# An antibody Fv against a molybdopterin oxidoreductase

The starting design is an antibody Fv whose heavy and light chains meet a patch of loops and strands on a molybdopterin oxidoreductase from the Terrabacteria group. The target sequence may represent a single domain.

Target: MGEGTPVLLQTIVEFEGKGFFNPQMLDLRYVVPANRTTGMLYFRAGSTISSLVNVSILRNGQVLRYFPVAADSAIHVSLAIVEEHPAGTVLDVCVAGEGSGLLILDLGYLEV

Starting design: VH: EVQLVESGGGLVQPGGSLRLSCAASGFDLSDYFIHWVRQAPGKGLEWVAYIFTAIGITSYADSVKGRFTISADTSKNTAYLQMNSLRAEDTAVYYCARFEYGRPTGLDYWGQGTLVTVSS VL: DIQMTQSPSSLSASVGDRVTITCRASQSISSNLAWYQQKPGKAPKLLIYSADLLESGVPSRFSGSRSGTDFTLTISSLQPEDFATYYCQQMYSSDATFGQGTKVEIK

This is the structural model for those sequences.
Amino acid sequence: MGEGTPVLLQTIVEFEGKGFFNPQMLDLRYVVPANRTTGMLYFRAGSTISSLVNVSILRNGQVLRYFPVAADSAIHVSLAIVEEHPAGTVLDVCVAGEGSGLLILDLGYLEV
Amino acid sequence: EVQLVESGGGLVQPGGSLRLSCAASGFDLSDYFIHWVRQAPGKGLEWVAYIFTAIGITSYADSVKGRFTISADTSKNTAYLQMNSLRAEDTAVYYCARFEYGRPTGLDYWGQGTLVTVSS
Amino acid sequence: DIQMTQSPSSLSASVGDRVTITCRASQSISSNLAWYQQKPGKAPKLLIYSADLLESGVPSRFSGSRSGTDFTLTISSLQPEDFATYYCQQMYSSDATFGQGTKVEIK
């Protein structure tokens, strides 16, 4: 996985939580293009919400990874080894939390 | 069949320690929160702590912070509540219960409880 | 902390009566409320999840509703096996607090 095309997915969303135990799907879907294989390079998130939020990455509707973000903070996770996702794979983002605030999401993919 | 079985309760003096176990069967802990809920004699239910083993997130009631530690061993499919610096007001039946992350709100399965008595 | 104020603390009723129990949250919790039944010496049993969804195996005489921060458990026609203590619980915040309980006694 040396060369490839980086794909960056960035958004700032207003988030109104339905509770820490009740994840909500965001409109931030990525579908692996035909004739490509994709790996996730990094996950970066910031939250202005005053309590813990849990960000989930879903692969074809099932949880792949969790990325908890502490109150009023930000994380960056570099992914050294990630399962490669074949063409047609759907990756979604869910967030669970209480209260309201802004979420800043920056996801990096590498298509090969 | 889903089951939760608590163990490790007993009589202990103030300032003492106990470790409670919540053995789970019929499901994998990895997608669940395990809650501890206690009930003092003749009193209502009081939430104590939970653990979400998938990401190691824990939470504690203010009344037990710094004294109790919740943990899990996924190889044994078991959650634990380490209780230190016990006080008379910690006397209660301790239940463990589960919640599947992402499902509608409610603790759907409960153990039968284990009694902890803190007395001189 | 989210406080859950449950009322009444106890009530007496006859078989066949309609019984209502209320629970008020100190702030908005959306629909993140559960109702439990507990009989003496037994573990609590989930009745209603997410404010108004009936748990599998629970009789249809039980129902839940929400109006803002007020939540109601209703038993449409009380049966002998329904004499128990009922609790609400919020699971909106990470603290998952309970109401104080309502004891339903035979008149």

All structures here are modelled, and all effects on binding are predicted from those models rather than measured. Numbering is sequential along each chain, and binder residues are marked heavy or light.

Target Phe21, in a loop, is surrounded by heavy Phe33, Tyr50, Phe99 and Tyr101 and light Met91. Target Tyr66, on a strand, lies against heavy Phe52, Ala54, Ile55 and Tyr101. Light Asn32 and Tyr92 form hydrogen bonds to the target's backbone.

## Round 1: light Asn32 to Thr

Changing light Asn32 to Thr greatly reduces predicted binding. The asparagine, in CDR-L1, hydrogen-bonds to the backbone of target Lys18. Threonine has a shorter polar reach, so losing that bond may be costly in this background, although the variant cannot be placed reliably enough to tell. The starting design remains the incumbent, the best design so far.

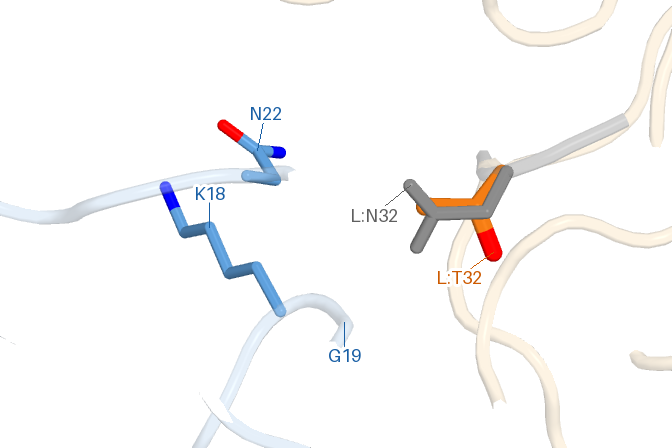
Light Asn32 to Thr is overlaid on the earlier pose, with the old side chain gray, the new one orange and target Lys18, Gly19 and Asn22 blue. Dashes in these pictures mark polar contacts in a single prediction; only those that persist from model to model count as bonds in the text.

## Round 2: heavy Asp28 to Thr, Thr58 to Ser and Phe99 to Gln

With heavy Asp28 to Thr, Thr58 to Ser and Phe99 to Gln, predicted binding is sharply reduced, and the incumbent stays. Of the original residues, only heavy Phe99 in CDR-H3 consistently meets the target, at Phe21. A polar amide is plausibly a poor substitute beside that ring, but the variant's placement is uncertain and no change is isolated.

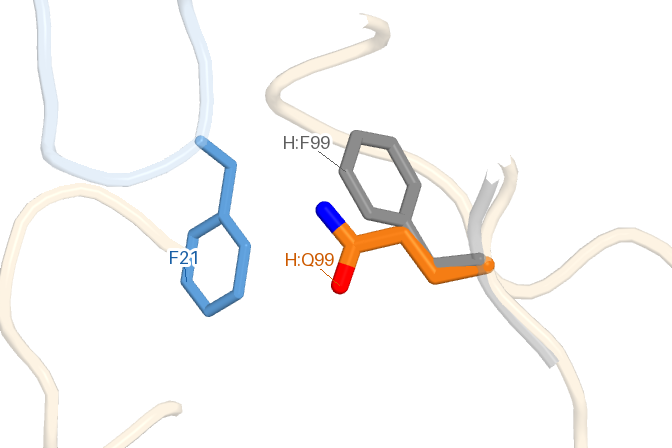
Heavy Phe99 to Gln is overlaid on the earlier pose beside target Phe21.

## Round 3: heavy Arg103 to His, light Ser30 to Thr and light Tyr92 to Thr

Combining heavy Arg103 to His with light Ser30 to Thr and Tyr92 to Thr reduces predicted binding, and none is kept. The first two original residues only graze the target. Light Tyr92, in CDR-L3, rests against target Lys18, Gly19 and Glu98 and hydrogen-bonds to the backbone of target Phe20 and Gly99. Threonine probably cannot cover the same surface, though there is no dependable model to confirm this.

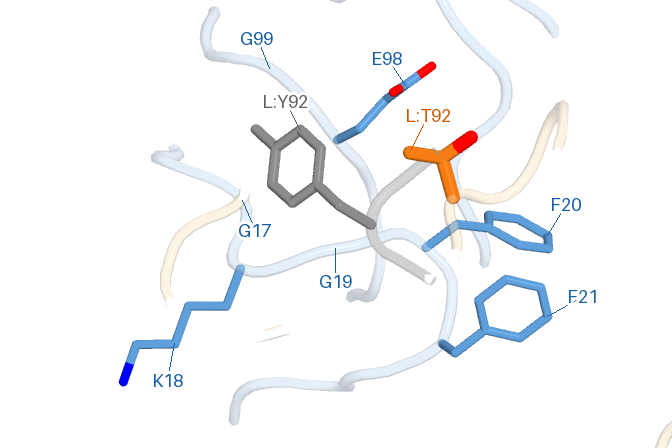
Light Tyr92 to Thr is overlaid on the earlier pose near target Lys18, Gly19, Phe20, Glu98 and Gly99.

## Round 4: heavy Ala54 to Pro, heavy Thr105 to Pro and light Asp95 to Arg

Heavy Ala54 to Pro, heavy Thr105 to Pro and light Asp95 to Arg together improve predicted binding, and all three enter the incumbent. Heavy Pro54, in CDR-H2, meets target Tyr66 as the alanine did. The other two positions make no stable contact before or after, and heavy Tyr101 loses its contact with target Phe21. The contacts do not explain the gain. Proline restricts the backbone, so stiffer loops are one possibility.

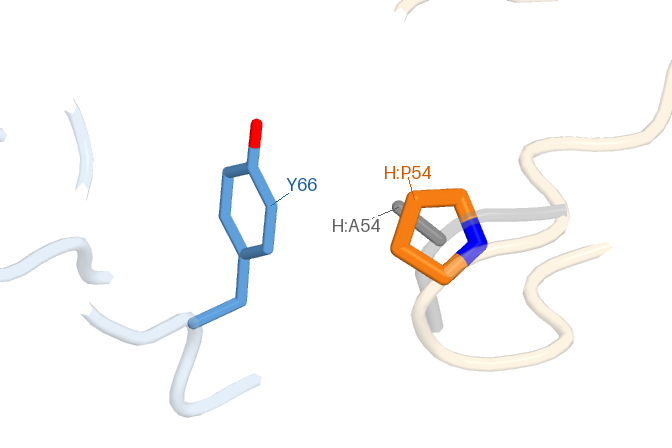
Heavy Ala54 to Pro is shown beside target Tyr66.

## Round 5: heavy Tyr101 to Ile

When heavy Tyr101 changes to Ile, predicted binding is reduced. The tyrosine reaches from CDR-H3 to target Pro23, Tyr66 and Ala96, whereas isoleucine retains only target Tyr66. Hydrophobicity alone seems insufficient where a long, flat side chain can bridge loop and strands. The tyrosine is retained.

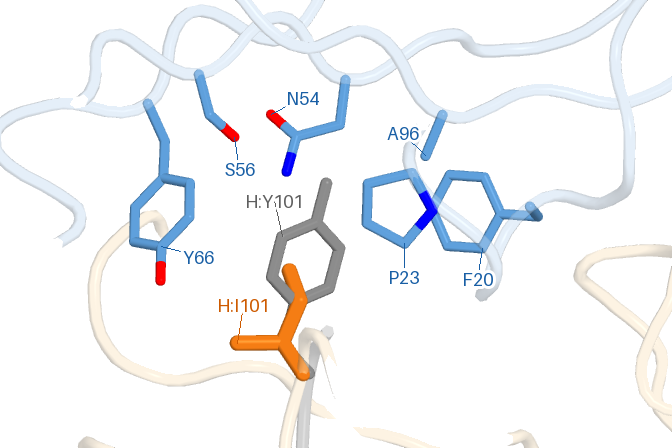
Heavy Tyr101 to Ile is shown among target Phe20, Pro23, Asn54, Ser56, Tyr66 and Ala96.

## Round 6: heavy Phe52 to Val, heavy Gly102 to Tyr and light Ser30 to Asp

Heavy Phe52 to Val, heavy Gly102 to Tyr and light Ser30 to Asp jointly reduce predicted binding and are set aside. Heavy Val52 still meets target Tyr66, and light Asp30, like the serine, only brushes target Lys18. Where the glycine hardly reached the target, heavy Tyr102 lies against target Pro23, Leu58, Val63 and Cys94 and hydrogen-bonds to target Ser56.

Elsewhere, heavy Pro105 gains target Phe21, but heavy Phe33 loses target Phe20 and heavy Ile57 loses target Leu52. The added surface may come at the expense of the existing fit.

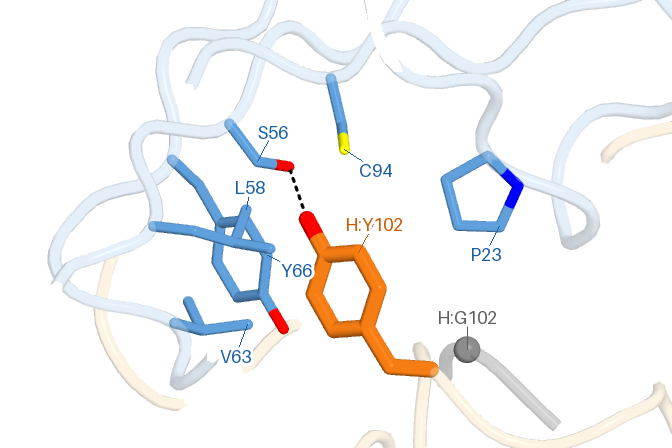
Heavy Gly102 to Tyr is shown with target Pro23, Ser56, Leu58, Val63, Tyr66 and Cys94.

## Round 7: heavy Phe52 to Tyr, light Ser30 to Val and light Ser93 to Arg

After heavy Phe52 to Tyr, light Ser30 to Val and light Ser93 to Arg, predicted binding is much reduced, so the incumbent stands. Heavy Phe52 normally leans on target Tyr66, light Ser30 skims target Lys18, and light Ser93 skims target Phe20, Phe21 and Glu98. Arginine could in principle pair with that glutamate, but no reliable arrangement emerges. Its bulk, or the hydroxyl added at heavy position 52, may crowd the interface.

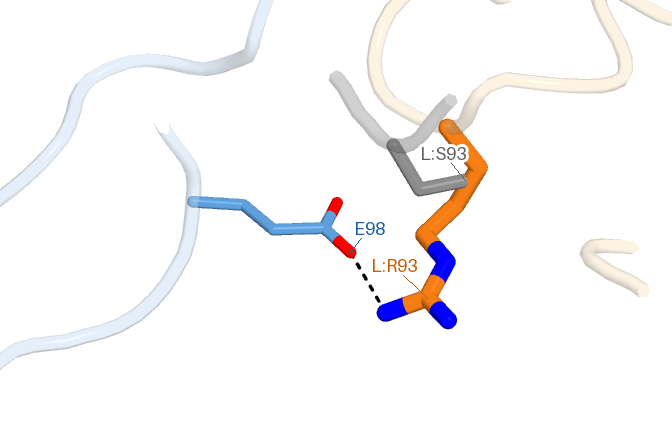
Light Ser93 to Arg is shown with target Glu98.

## Round 8: heavy Gly102 to Lys

The single change of heavy Gly102 to Lys strongly reduces predicted binding and is dropped. The glycine sits just within reach of target Phe21 and Pro23, while the lysine variant has no trustworthy placement. A charge would be awkward beside these nonpolar residues. Since the tyrosine variant also fell short, albeit with other changes, CDR-H3 may benefit from glycine's small size or backbone freedom.

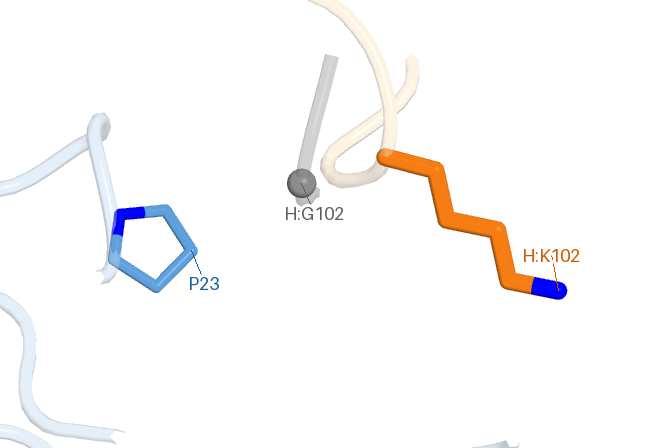
Heavy Gly102 to Lys is overlaid on the earlier pose beside target Pro23.

## Round 9: light Ser30 to Met

Light Ser30 to Met leaves predicted binding essentially unchanged, and the incumbent keeps serine. Methionine lies against target Lys18, which the serine scarcely reaches. The cost of ordering a flexible side chain may offset whatever this extra contact provides.

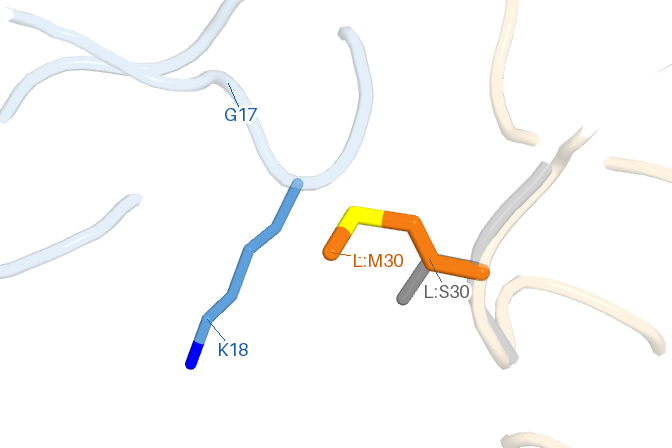
Light Ser30 to Met is shown beside target Gly17 and Lys18.

## Round 10: light Ser30 to Gly

With light Ser30 changed to Gly, predicted binding is improved, and this variant becomes the incumbent. The serine's marginal contact with target Lys18 disappears and nothing stable replaces it, so direct contact does not account for the result. Glycine may let CDR-L1 settle more comfortably.

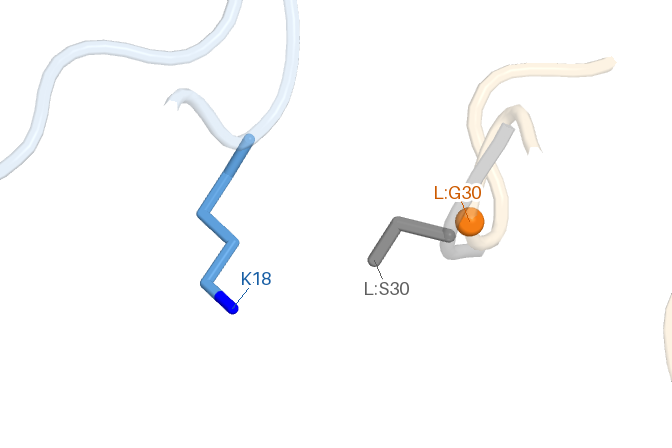
Light Ser30 to Gly is shown beside target Lys18.

## Round 11: heavy Arg103 to Ile, light Gly30 to Ser and light Met91 to Gly

Heavy Arg103 to Ile, light Gly30 to Ser and light Met91 to Gly greatly reduce predicted binding and are not carried forward. Heavy position 103 grazes target Phe21 with either side chain, and the restored light Ser30 meets target Lys18. Light Met91 sits against target Phe21, but glycine leaves only a trace of that contact. Uncovering the ring probably contributes, as may reversing the previous round's change.

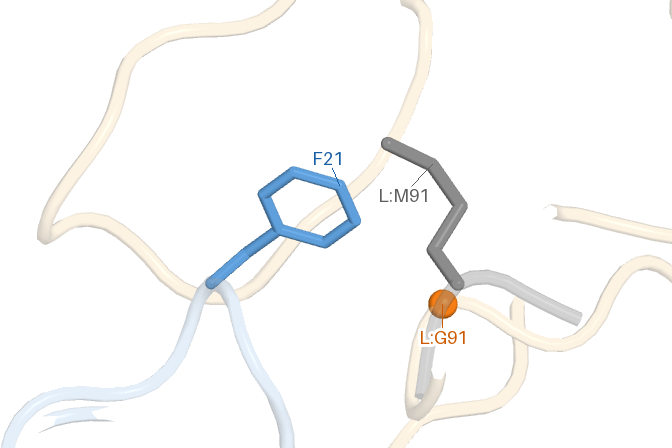
Light Met91 to Gly is shown beside target Phe21.

## Round 12: heavy Ile57 to Val

Changing heavy Ile57 to Val reduces predicted binding. In the incumbent, this CDR-H2 isoleucine touches target Phe20, Leu52 and Pro68, while valine, one carbon smaller, keeps only target Leu52. Both are branched and nonpolar, which points to reach as the likely difference. Isoleucine stays.

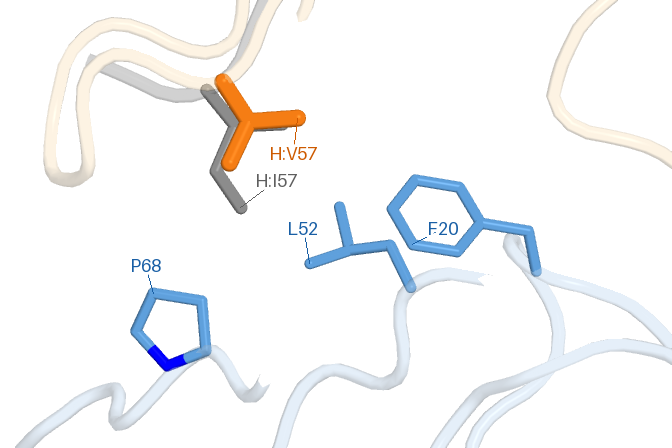
Heavy Ile57 to Val is shown with target Phe20, Leu52 and Pro68.

## Round 13: heavy Phe33 to Met, Ile55 to Leu and Tyr101 to Asp

When heavy Phe33 to Met, Ile55 to Leu and Tyr101 to Asp are combined, predicted binding is severely reduced, and the incumbent holds. Beforehand, heavy Phe33 contacts target Phe20 and Phe21, and heavy Ile55 contacts target Tyr66 and Pro68. Heavy Tyr101 now spans target Phe21, Pro23, Tyr66 and Ala96 and hydrogen-bonds to target Asn54. A short, charged aspartate seems ill suited to this largely nonpolar patch, but the variant's pose is unresolved and any of the changes could contribute.

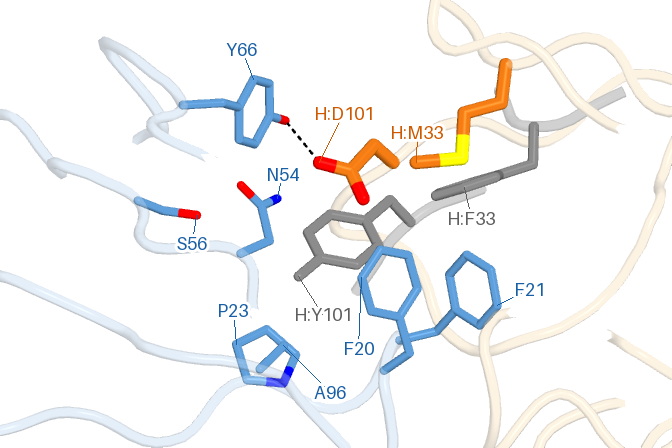
Heavy Tyr101 to Asp and Phe33 to Met are shown with target Phe20, Phe21, Pro23, Asn54, Tyr66 and Ala96.

## Round 14: heavy Gly106 to Ala

Heavy Gly106 to Ala greatly reduces predicted binding, so glycine is kept. This CDR-H3 residue has no persistent target contact, and the variant cannot be positioned with confidence, leaving the contacts uninformative. The loop may need a backbone conformation or a tight internal fit that a methyl group disrupts.

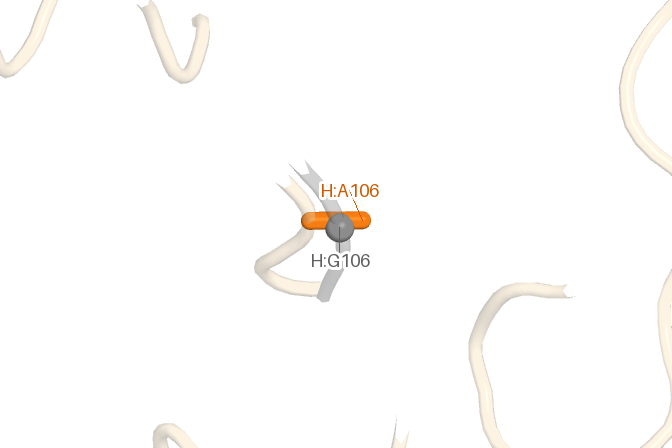
Heavy Gly106 to Ala is overlaid on the earlier pose, with no target residue near enough to draw.

## Round 15: light Gly30 to Asp, Asn32 to Thr and Ser93 to Asn

Light Gly30 to Asp, Asn32 to Thr and Ser93 to Asn together improve predicted binding and pass into the incumbent. Light Asp30 forms a salt bridge with target Lys18, where glycine made no stable contact. Light Thr32 gives up the bond to that lysine's backbone and only brushes target Asn22. Light Asn93 lightly touches target Lys18, Gly19 and Phe21, where serine skimmed target Phe20, Phe21 and Glu98.

The wider interface also shifts. Heavy Ile55 gains target Phe20 and Asn54, and the backbone of light Met91 hydrogen-bonds to target Asn22. Heavy Ile57, heavy Tyr101 and light Tyr92 lose target Leu52, Ala96 and Gly19, respectively.

Light Thr32 was strongly unfavorable alone in round 1, and light Asp30 formed no salt bridge in round 6. Their effects therefore appear to depend on the surrounding sequence, and no single change can take the credit.

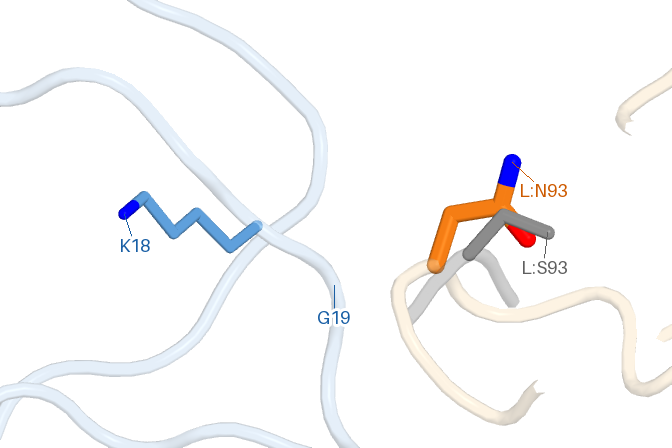
Light Ser93 to Asn is shown near target Lys18 and Gly19, with the previous binder overlaid on the new pose.

## The resulting design

The round 15 design is the best overall, with a confidently modelled interface and greatly improved predicted binding relative to the start. It carries heavy Ala54 to Pro and Thr105 to Pro, together with light Ser30 to Asp, Asn32 to Thr, Ser93 to Asn and Asp95 to Arg.

Final design: VH: EVQLVESGGGLVQPGGSLRLSCAASGFDLSDYFIHWVRQAPGKGLEWVAYIFTPIGITSYADSVKGRFTISADTSKNTAYLQMNSLRAEDTAVYYCARFEYGRPPGLDYWGQGTLVTVSS VL: DIQMTQSPSSLSASVGDRVTITCRASQSIDSTLAWYQQKPGKAPKLLIYSADLLESGVPSRFSGSRSGTDFTLTISSLQPEDFATYYCQQMYNSRATFGQGTKVEIK

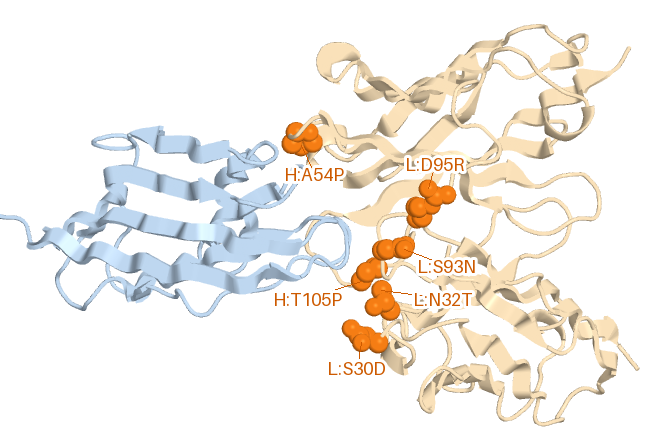
The final complex is shown with the target pale blue, the binder pale orange and side chains that differ from the start as orange spheres.

## What the target asks of a binder

The predictions favor an aromatic and nonpolar enclosure for target Phe21, supplied here by heavy Phe33, His35, Tyr50, Phe99 and Pro105 and light Met91. They favor similar cover for target Tyr66, from heavy Phe52, Pro54, Ile55 and Tyr101, and for target Phe20, from heavy Phe33, Ile55 and Ile57. Single changes support tyrosine over isoleucine at heavy position 101 and isoleucine over valine at heavy position 57.

The light chain provides most of the polar pairing. Light Asp30 complements target Lys18 when accompanied by light Thr32 and Asn93, and light Tyr92 rests on the same lysine. The backbones of light Met91 and Tyr92 hydrogen-bond to target Asn22, while light Ser94 bonds to target Glu98 and the backbone of target Phe20.

The predictions also favor keeping glycine at heavy positions 102 and 106, although these residues make little or no contact. They weigh against shrinking the side chains around the target's aromatic rings, replacing them with small polar or charged ones, and adding bulk merely to touch more of the target.